Engineer: The starting design is an antibody Fv against a PepSY-like domain-containing protein from Muribaculaceae, possibly a single domain of it.

Target: MMTIATTLASVLLSISTLFSFDRERIIEFDQLPQVSQEFIQANFPSHEISYIIEENELTHTTYDVKFTNGDNIEFRGNGEWKEIDCEYNNIPDSAVPSQLLDYVKAKHPKNMIEKLSREYNRYEVELNNGLEIVFNSNFEVLRYDD

Starting design: VH: QVQLVQSGAEVKKPGSSVKVSCKASGGTSSGFTISWVRQAPGQGLEWMGWIMSVYLTSNYAQKFQGRVIITADESSNTAYMELNSLKSEDTAVYYCAKLVPFPPSDPDGSNGFALGIWGQGTMVTVSS VL: DIVLTQTPLSLPVSLGDQASISCRSSQSIYSSYLKNNFHWYLQKPGQSPKLLIYKVSNRASGVPDRFSGSGSGTDFTLKISRVEAEDLGVYFCSQLQPGLRVTFGAGTKLELK

Backbone model:
């Protein structure tokens, strides 16, 4: 099993893409799952995409969308987001499930959501002050981390 | 082929609320984006907002912000539109419509999305 | 937000006439991802709206070739080369905006003289 980092000159990119990235490739926006395209257009319509990497693992596919402002969205093979990471920015409210957003606004009104992930039937919310809140799949708080 | 079937007509008093349902049937269900559009008698079409069932997120037209709540139950493939604090000018036919993608096979090579599938409409009458 | 201005609002015709409907957008919407998401819908009496033309010029399934759309930037046109009775109804232009928000024109009623 091999993981290949992408660092390419234009000529080396062509050659490396043929042999070094058999599990990863750069794709265009229209090659994303349709639900992912809708999500980006609905919630990140003014963001410019720097690149999109499709990664094909033995058991699943993922898509990594990198915006020029440094924000990142990782999608599962079915097109549903797995992780939204807005480094120096906040996640747009329209991108956050309403029950998570309502909780954060009620309990942490001076903070904004910087990162959101969904794994193994739970949600993890990271605020701009570094506080992490873990929710179960029914949007009930399981714990706080810092 | 996907079909949208809406709940039946309703008569409501001013100040009350209405909740209209829109059930999607047929096709492959990996989620849906449903817009709600209303049409007052003899008037044009007015977009109210959308719901993305995959992400449990919604977006509302400014005119309806604070009065409309659009939700979905993905397990039953049903979207809901609730309009609160009803006024006589809210008397209208309320449609749900599904956003449909068009692949980039056209000359400009870009994706398109349009309201390609519409429900039958639900008449809501607000009168004292 | 975008305002779509349709002209005319009423278009009386005889069967077999050519018809032309204009729609002007208050500003140009051009996304590098989603170009020209400008559409036309037809609502026949007593029916739901139906998609007629998508992305400026593409006919939806089952739409006869007497319908054509054109335009760019802020100015769009729908033409019917020979009006038939089944074409009567109200035509709406529509723009899909950033955030998947939707705007409709006021509508043009195509009706017999």
């Amino acid at each position: 099993m091999m993981t290949i980092a992408t660092t390419l000159a234009s000529v080396l990119l062509s050659i490396s893409t043929l042999f070094s990235f058999d599990r990863e490739r750069i794709i265009e926006f229209d090659q994303l799952p349709q639900v992912s395209q809708e999500f980006i257009q609905a919630n990140f319509p003014s963001h410019e995409i720097s690149y999109i990497i499709e990664e094909n693992e033995l058991t699943h596919t993922t898509y990594d969308v990198k915006f020029t402002n440094g924000d990142n969205i990782e999608f599962r093979g079915n097109g549903e987001w797995k992780e939204i990471d807005c480094e120096y920015n906040n996640i747009p409210d329209s991108a956050v499930p309403s029950q998570l957003l309502d909780y954060v606004k009620a309990k942490h009104p001076k903070n904004m959501i910087e990162k959101l992930s969904r794994e193994y039937n739970r949600y993890e919310v990271e605020l701009n002050n570094g506080l992490e809140i873990v929710f179960n799949s029914n949007f009930e708080v399981l714990r706080y981390d810092d | 082929q996907v079909q949208l079937v809406q709940s039946g007509a309703e008569v409501k008093k001013p100040g009350s609320s209405v909740k209209v349902s829109c059930k999607a049937s047929g096709g492959t269900s990996s989620g849906f984006t449903i817009s709600w559009v209303r049409q007052a008698p003899g008037q044009g079409l007015e977009w109210m907002g959308w719901i993305m069932s995959v992400y449990l997120t919604s977006n509302y037209a400014q005119k309806f912000q604070g009065r409309v709540i659009i939700t979905a139950d993905e397990s039953s493939n049903t979207a809901y539109m609730e309009l609160n604090s009803l006024k006589s000018e809210d008397t209208a036919v309320y449609y749900c419509a599904k956003l449909v993608p068009f692949p980039p096979s056209d000359p400009d090579g870009s994706n398109g999305f349009a309201l390609g599938i519409w429900g039958q409409g639900t008449m809501v009458t607000v009168s004292s | 937000d975008i305002v779509l201005t349709q002209t005319p609002l009423s278009l009386p015709v005889s069967l077999g006439d050519q018809a032309s409907i204009s729609c002007r957008s208050s500003q140009s919407i051009y996304s590098s991802y989603l170009k020209n998401n400008f559409h036309w819908y037809l609502q026949k009496p007593g029916q739901s709206p139906k998609l007629l033309i998508y992305k400026v010029s593409n006919r939806a399934s089952g739409v006869p070739d007497r319908f054509s759309g054109s335009g760019s930037g802020t100015d769009f046109t729908l033409k019917i080369s020979r009006v038939e009775a089944e074409d009567l109804g109200v035509y709406f232009c529509s723009q899909l905006q950033p955030g998947l928000r939707v705007t409709f024109g006021a509508g043009t009623k195509l009706e017999l003289k």

How does the antibody sit?

Analyst: Every structure and effect on binding here comes from a model's predictions, and none is measured. Numbering runs sequentially along each chain, without an antibody scheme.

The antibody centres on the target helix from Q34 to N43. Heavy-chain T33 and N111 hydrogen-bond to target E38 and Q37, respectively, while heavy-chain W50, M52, P101 and F113 and light-chain L34 and L100 lie against the helix. On one flank, CDR-H2 reaches target E80, W81 and the stretch around S94. On the other, CDR-L1 meets target F29 and I49.

Engineer: The first step is light-chain Y33L/G99K. How does it compare with the parent, meaning the best design so far?

Analyst: Computed binding goes down sharply, so the starting design stays. In the parent, light-chain Y33 rests on target F29 and I49 and hydrogen-bonds to the H47 backbone, while light-chain G99 in CDR-L3 makes a backbone-to-backbone hydrogen bond with target Q41. The variant has no reliable pose. Lysine may not suit a backbone arrangement that glycine allows, but the two mutations cannot be separated.

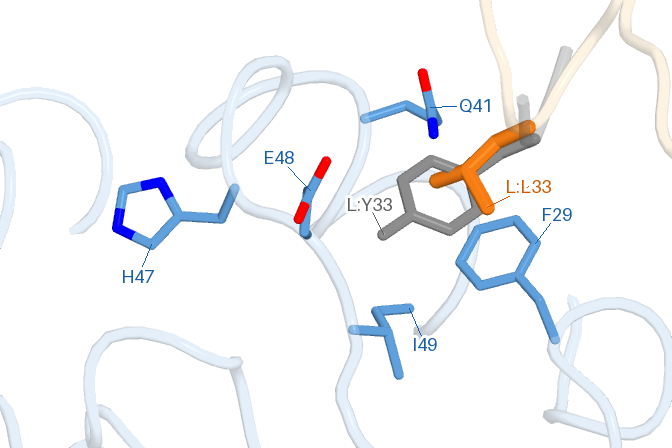
Light-chain Y33L near target F29, Q41, H47 and I49, with the old side chain gray, the new one orange and target residues blue. Throughout, dashed lines are the polar contacts of just the one model drawn; the discussion ignores those that don't recur across predictions.

Engineer: What about light-chain L100F, in CDR-L3?

Analyst: It scores level with the parent and is not kept. Phenylalanine covers the same target residues as leucine, E38, Q41 and A42, so the larger ring seems to add nothing.

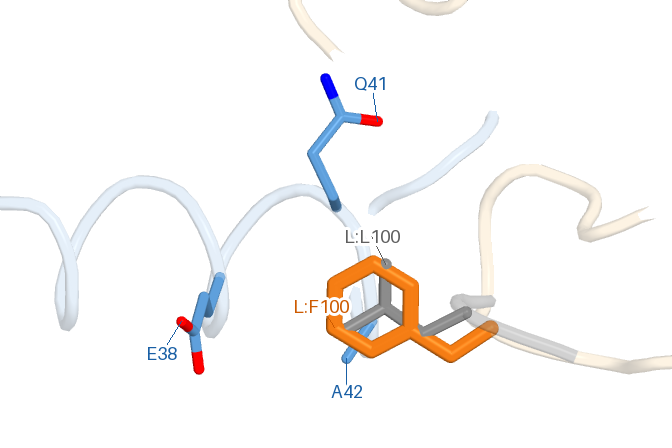
Light-chain L100F beside target E38, Q41 and A42.

Engineer: And heavy-chain Y55F, in CDR-H2?

Analyst: This outperforms the parent in silico and replaces it. The ring still lies against target V35, F39, E80 and W81, but the hydrogen bond to the target G79 backbone goes with the hydroxyl. Burying a polar group means stripping away its water, and in this largely hydrophobic patch the bond may not repay that cost.

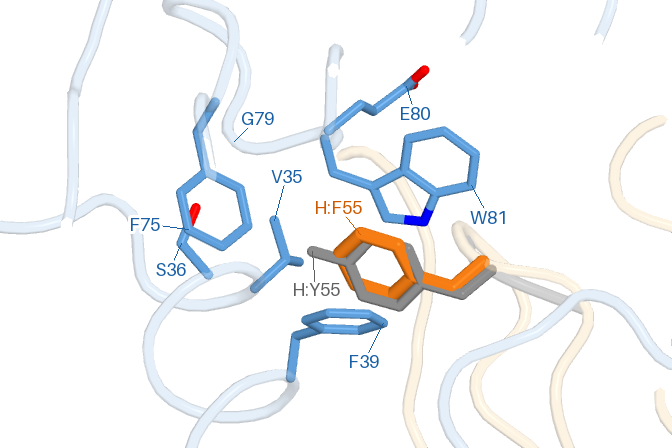
Heavy-chain Y55F among target V35, F39, G79, E80 and W81.

Engineer: What does heavy-chain T33Y/M52I/L99R do?

Analyst: It scores far below the parent and is dropped. All three original residues meet target E38: heavy-chain T33 through a hydrogen bond, M52 and L99 through packing, with M52 also on target F39. Arginine could in principle pair with glutamate, but no dependable pose emerges. Crowding around E38 is one possible cause.

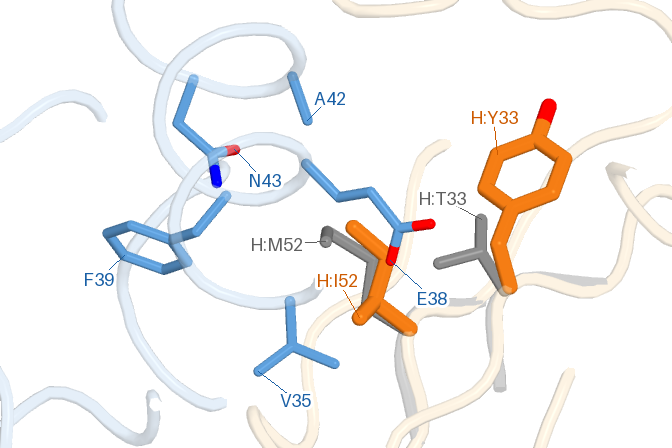
Heavy-chain M52I and T33Y near target V35, E38, F39 and A42.

Engineer: How about heavy-chain F55I/L99G with light-chain L34F?

Analyst: Computed binding falls steeply, and the parent stays. Heavy-chain F55 gives up the ring that meets target F39 and W81, and L99 loses the side chain that touches target E38. Light-chain L34, against target Q41, grows larger. Lost heavy-chain packing is a plausible cause, though the variant's placement is too uncertain to tell.

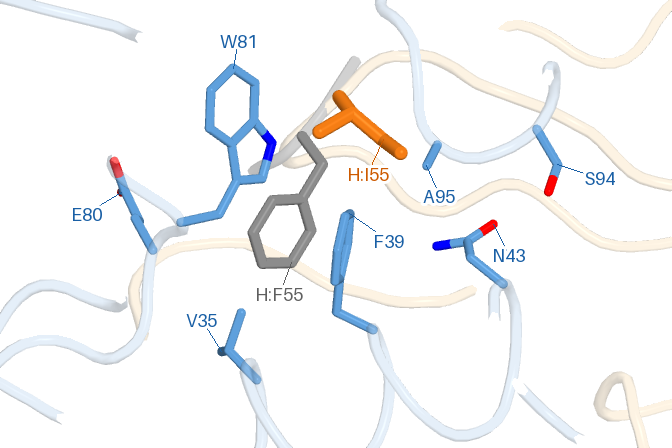
Heavy-chain F55I with target V35, F39, E80 and W81.

Engineer: Next is heavy-chain P101D with light-chain Y33F.

Analyst: The pair underperforms badly in silico and is discarded. Heavy-chain P101 in CDR-H3 rests against target Q34, and aspartate would loosen that loop and add negative charge near an acidic surface. Light-chain Y33F removes the hydroxyl available to the target H47 backbone. Without a trustworthy pose, either could be responsible.

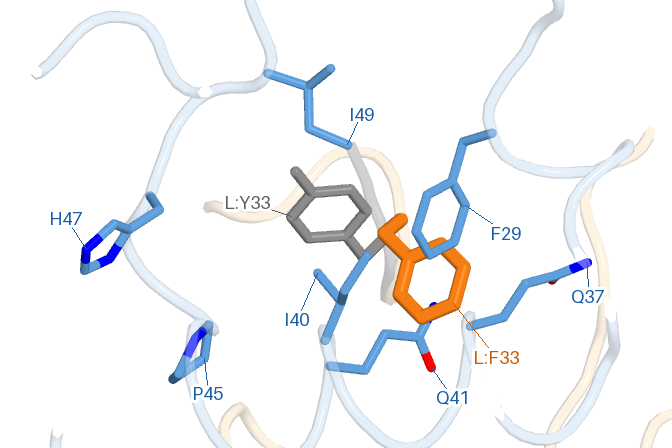
Light-chain Y33F, overlaid on the parent's pose, near target F29, Q41, H47 and I49.

Engineer: What happens with heavy-chain S30R/F113Q?

Analyst: Computed binding goes up, and both mutations carry forward. Heavy-chain S30 in CDR-H1 has no consistent contact, whereas arginine reaches target E80 and forms a salt bridge. In CDR-H3, F113 lies across target Q34, E38 and Q41, and glutamine trades that packing for a hydrogen bond to Q41. Both changes give polar target residues a polar partner, which probably helps, though their shares are unknown.

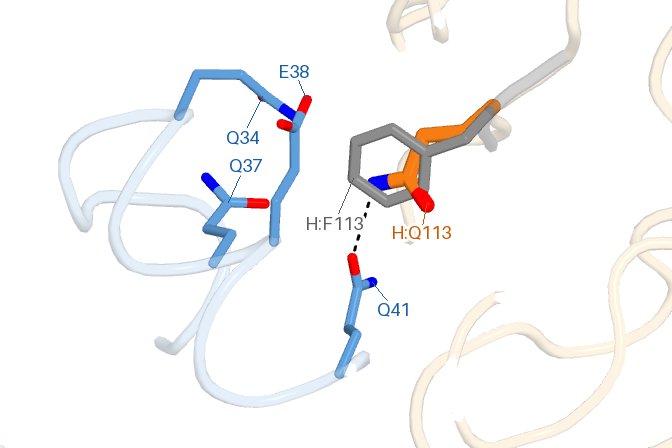
Heavy-chain F113Q beside target Q34, Q37, E38 and Q41.

Engineer: And heavy-chain M52K/T57S with light-chain P98W?

Analyst: That scores far below the parent, which is retained. Lysine brings a charge to where heavy-chain M52 lies on target E38 and F39. Serine removes a methyl group from heavy-chain T57, which bonds to the target S94 backbone and touches A95 and V96. Tryptophan adds bulk where light-chain P98 only grazes target Q41 and P45. Any of these could disturb the fit, and the model cannot settle on a pose.

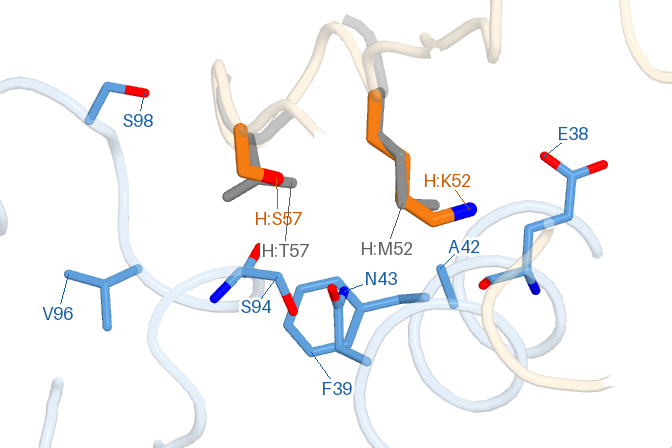
Heavy-chain M52K and T57S, overlaid on the parent's pose, near target E38, F39, S94 and V96.

Engineer: How does heavy-chain L56D/P101Y with light-chain G99A fare?

Analyst: Computed binding drops a long way, so none is kept. In the parent, heavy-chain L56 touches target F139 and shares a backbone hydrogen bond with target S98, heavy-chain P101 meets target Q34, and light-chain G99 bonds to target Q41. The new contacts are uncertain. A carboxylate beside phenylalanine could be costly, as could losing glycine's flexibility.

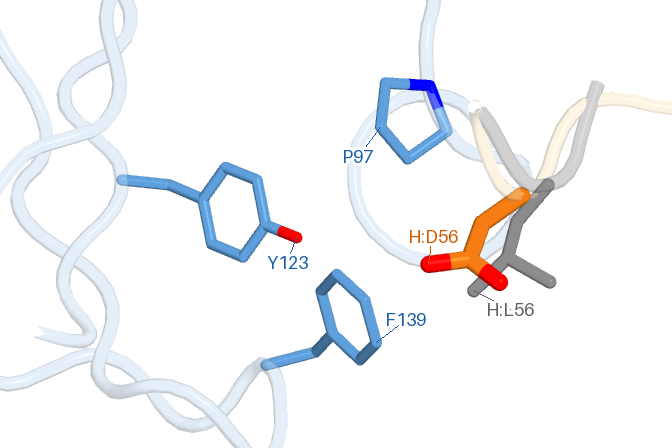
Heavy-chain L56D near target P97, Y123 and F139.

Engineer: What about heavy-chain F55V/S58L/P101I?

Analyst: It underperforms by a wide margin in silico, leaving the parent in place. Valine is probably too short to cover target V35, F39 and W81 as heavy-chain F55 does. But leucine also enlarges heavy-chain S58, which only brushes target S98, and isoleucine replaces the proline on target Q34. There is no credible pose to distinguish these effects.

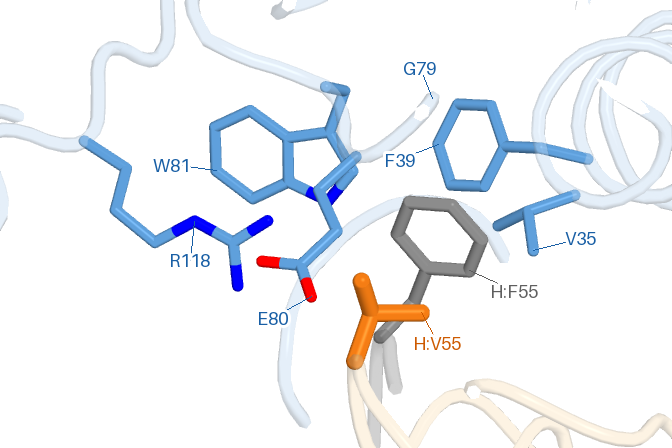
Heavy-chain F55V among target V35, F39, E80 and W81.

Engineer: The next step combines heavy-chain R30K/V54Y with light-chain L100S.

Analyst: It scores far lower and is set aside. Both heavy-chain positions face target E80, R30 through its salt bridge and V54 through packing. Lysine keeps the charge with a different geometry, and tyrosine needs more room. Serine removes most of the light-chain side chain that covers target E38, Q41 and A42. Crowding or lost packing may explain the result, but the pose is unresolved.

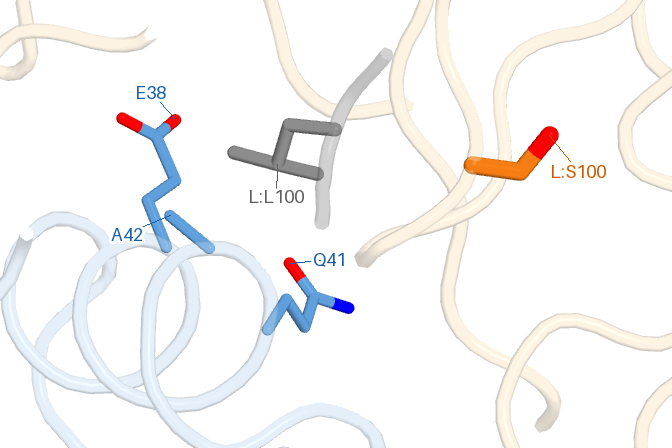
Light-chain L100S, overlaid on the parent's pose, beside target E38, Q41 and A42.

Engineer: And heavy-chain F55Y with light-chain Y33L?

Analyst: Computed binding goes down, so the parent stands. Heavy-chain Y55 keeps the ring contacts and hydrogen-bonds to the backbones of target V35 and G79. Light-chain L33 loses the bond to target H47 and only skims F29, I40, Q41 and I49, where tyrosine packs. The result agrees with the earlier preference for heavy-chain F55, although the looser light-chain contact may contribute.

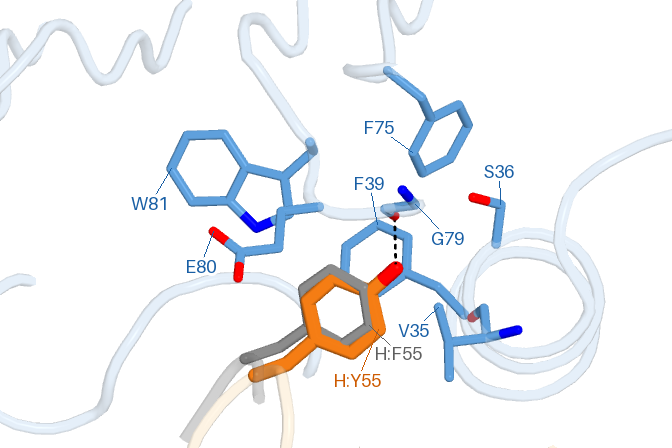
Heavy-chain F55Y with target V35, F39, G79 and W81.

Engineer: What comes of heavy-chain M52Y/T57F?

Analyst: A large fall in computed binding, and no change of parent. Heavy-chain M52 fits against target E38 and F39, and T57 against target S94 to V96. Two rigid rings may overfill this part of CDR-H2, and phenylalanine has no hydroxyl to offer the S94 backbone. That is inference, since the variant cannot be placed reliably.

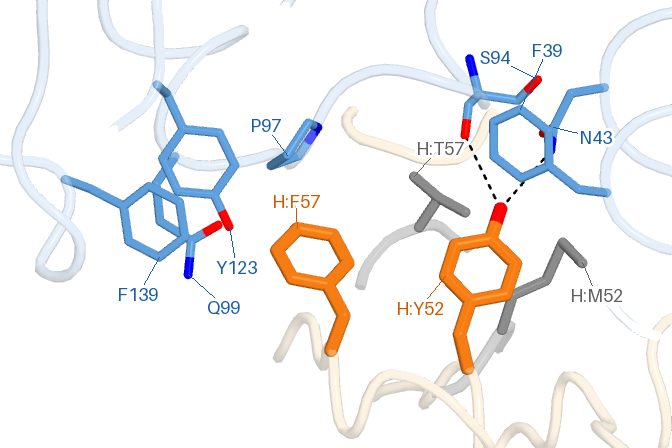
Heavy-chain M52Y and T57F near target F39, N43, S94 and P97.

Engineer: How about light-chain S31T/L34F, in CDR-L1?

Analyst: It scores above the parent and takes its place. Neither serine nor threonine at light-chain position 31 holds a contact, and F34 lies on target Q41 just as leucine does. The ring may cover the glutamine more fully, but the contacts do not really explain the gain.

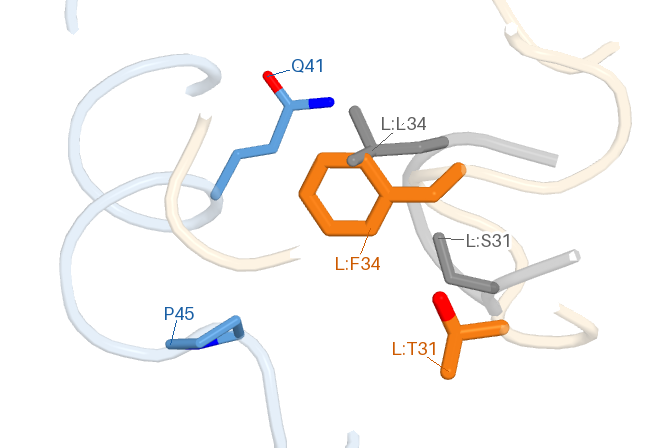
Light-chain L34F and S31T with target Q41 and P45.

Engineer: What does heavy-chain T57Q/P101Y with light-chain Y33L do?

Analyst: Computed binding goes up, making this the new parent. Heavy-chain T57 by now touches only target A95, whereas the longer glutamine hydrogen-bonds to target N43 and the S94 backbone. Heavy-chain Y101 keeps proline's contact with target Q34 and adds packing and a hydrogen bond at E38. Light-chain L33 retains target F29, I40 and the backbone-mediated bond to Q41, and meets P45 in place of I49.

Elsewhere, heavy-chain V54 gains target V35, heavy-chain N111 gains a backbone hydrogen bond to target D30, and heavy-chain F55 leaves target E80. The new polar contacts may drive the gain, but no mutation is isolated. Both P101Y and Y33L appear in earlier losing combinations, so a poor group result need not condemn each member.

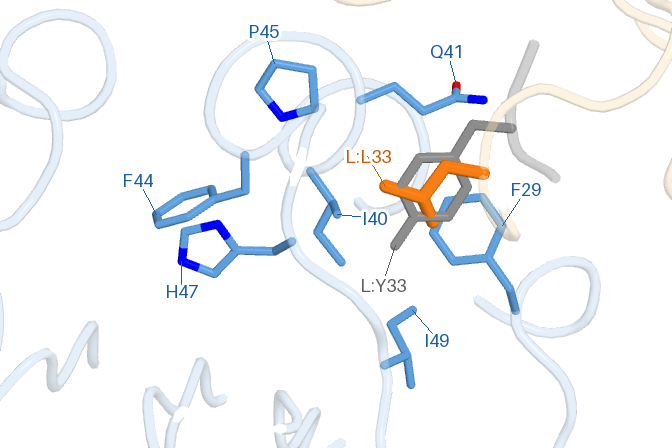
Light-chain Y33L among target F29, I40, Q41, P45 and I49.

Engineer: And light-chain L33D?

Analyst: It underperforms heavily in silico, so leucine stays. Aspartate keeps only target F29, losing I40, P45 and the bond to Q41. Heavy-chain N111 also loses its bond to target D30. Heavy-chain F55 regains target E80 and light-chain F34 picks up target F29, evidently without compensating. A short, charged side chain seems poorly suited to this hydrophobic patch.

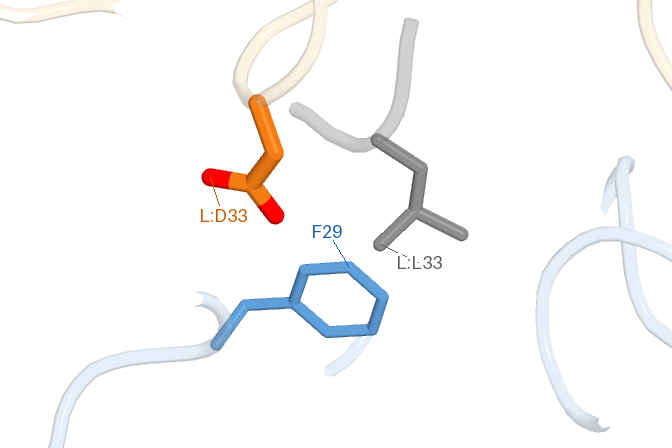
Light-chain L33D beside target F29, with the parent overlaid on the new pose.

Engineer: Which design comes out best overall?

Analyst: The current parent, whose computed binding is far above that of the start. It carries heavy-chain S30R/Y55F/T57Q/P101Y/F113Q and light-chain S31T/Y33L/L34F, and its interface is predicted with confidence.

Final design: VH: QVQLVQSGAEVKKPGSSVKVSCKASGGTSRGFTISWVRQAPGQGLEWMGWIMSVFLQSNYAQKFQGRVIITADESSNTAYMELNSLKSEDTAVYYCAKLVYFPPSDPDGSNGQALGIWGQGTMVTVSS VL: DIVLTQTPLSLPVSLGDQASISCRSSQSIYTSLFKNNFHWYLQKPGQSPKLLIYKVSNRASGVPDRFSGSGSGTDFTLKISRVEAEDLGVYFCSQLQPGLRVTFGAGTKLELK

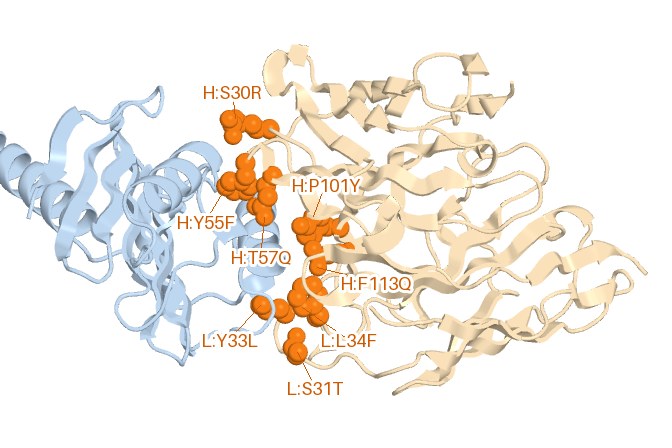
The whole final complex, with the target pale blue, the binder pale orange and side chains that differ from the start as orange spheres.

Engineer: So what does this target want from a binder?

Analyst: The predictions favor polar partners along the central helix, with hydrophobic side chains on either flank. The clearest evidence comes from single mutations. Phenylalanine beats tyrosine at heavy-chain 55, against target V35, F39 and W81. Leucine far outperforms aspartate at light-chain 33, against target F29, I40 and P45, where tyrosine also fits. Light-chain 100 accepts leucine or phenylalanine about equally.

From combined steps, the predictions favor heavy-chain R30 for a salt bridge to target E80, heavy-chain Q57, Y101 and Q113 for hydrogen bonds to target N43, E38 and Q41, respectively, and light-chain F34 over Q41.

They also favor keeping heavy-chain T33, M52 and L99 around target E38, and light-chain G99 at target Q41, though these only ever change alongside other positions. The changes to avoid are negative charge at light-chain 33 and, less certainly, a smaller aliphatic residue at heavy-chain 55, charge or a bulky ring at heavy-chain 52, and a small polar residue at light-chain 100.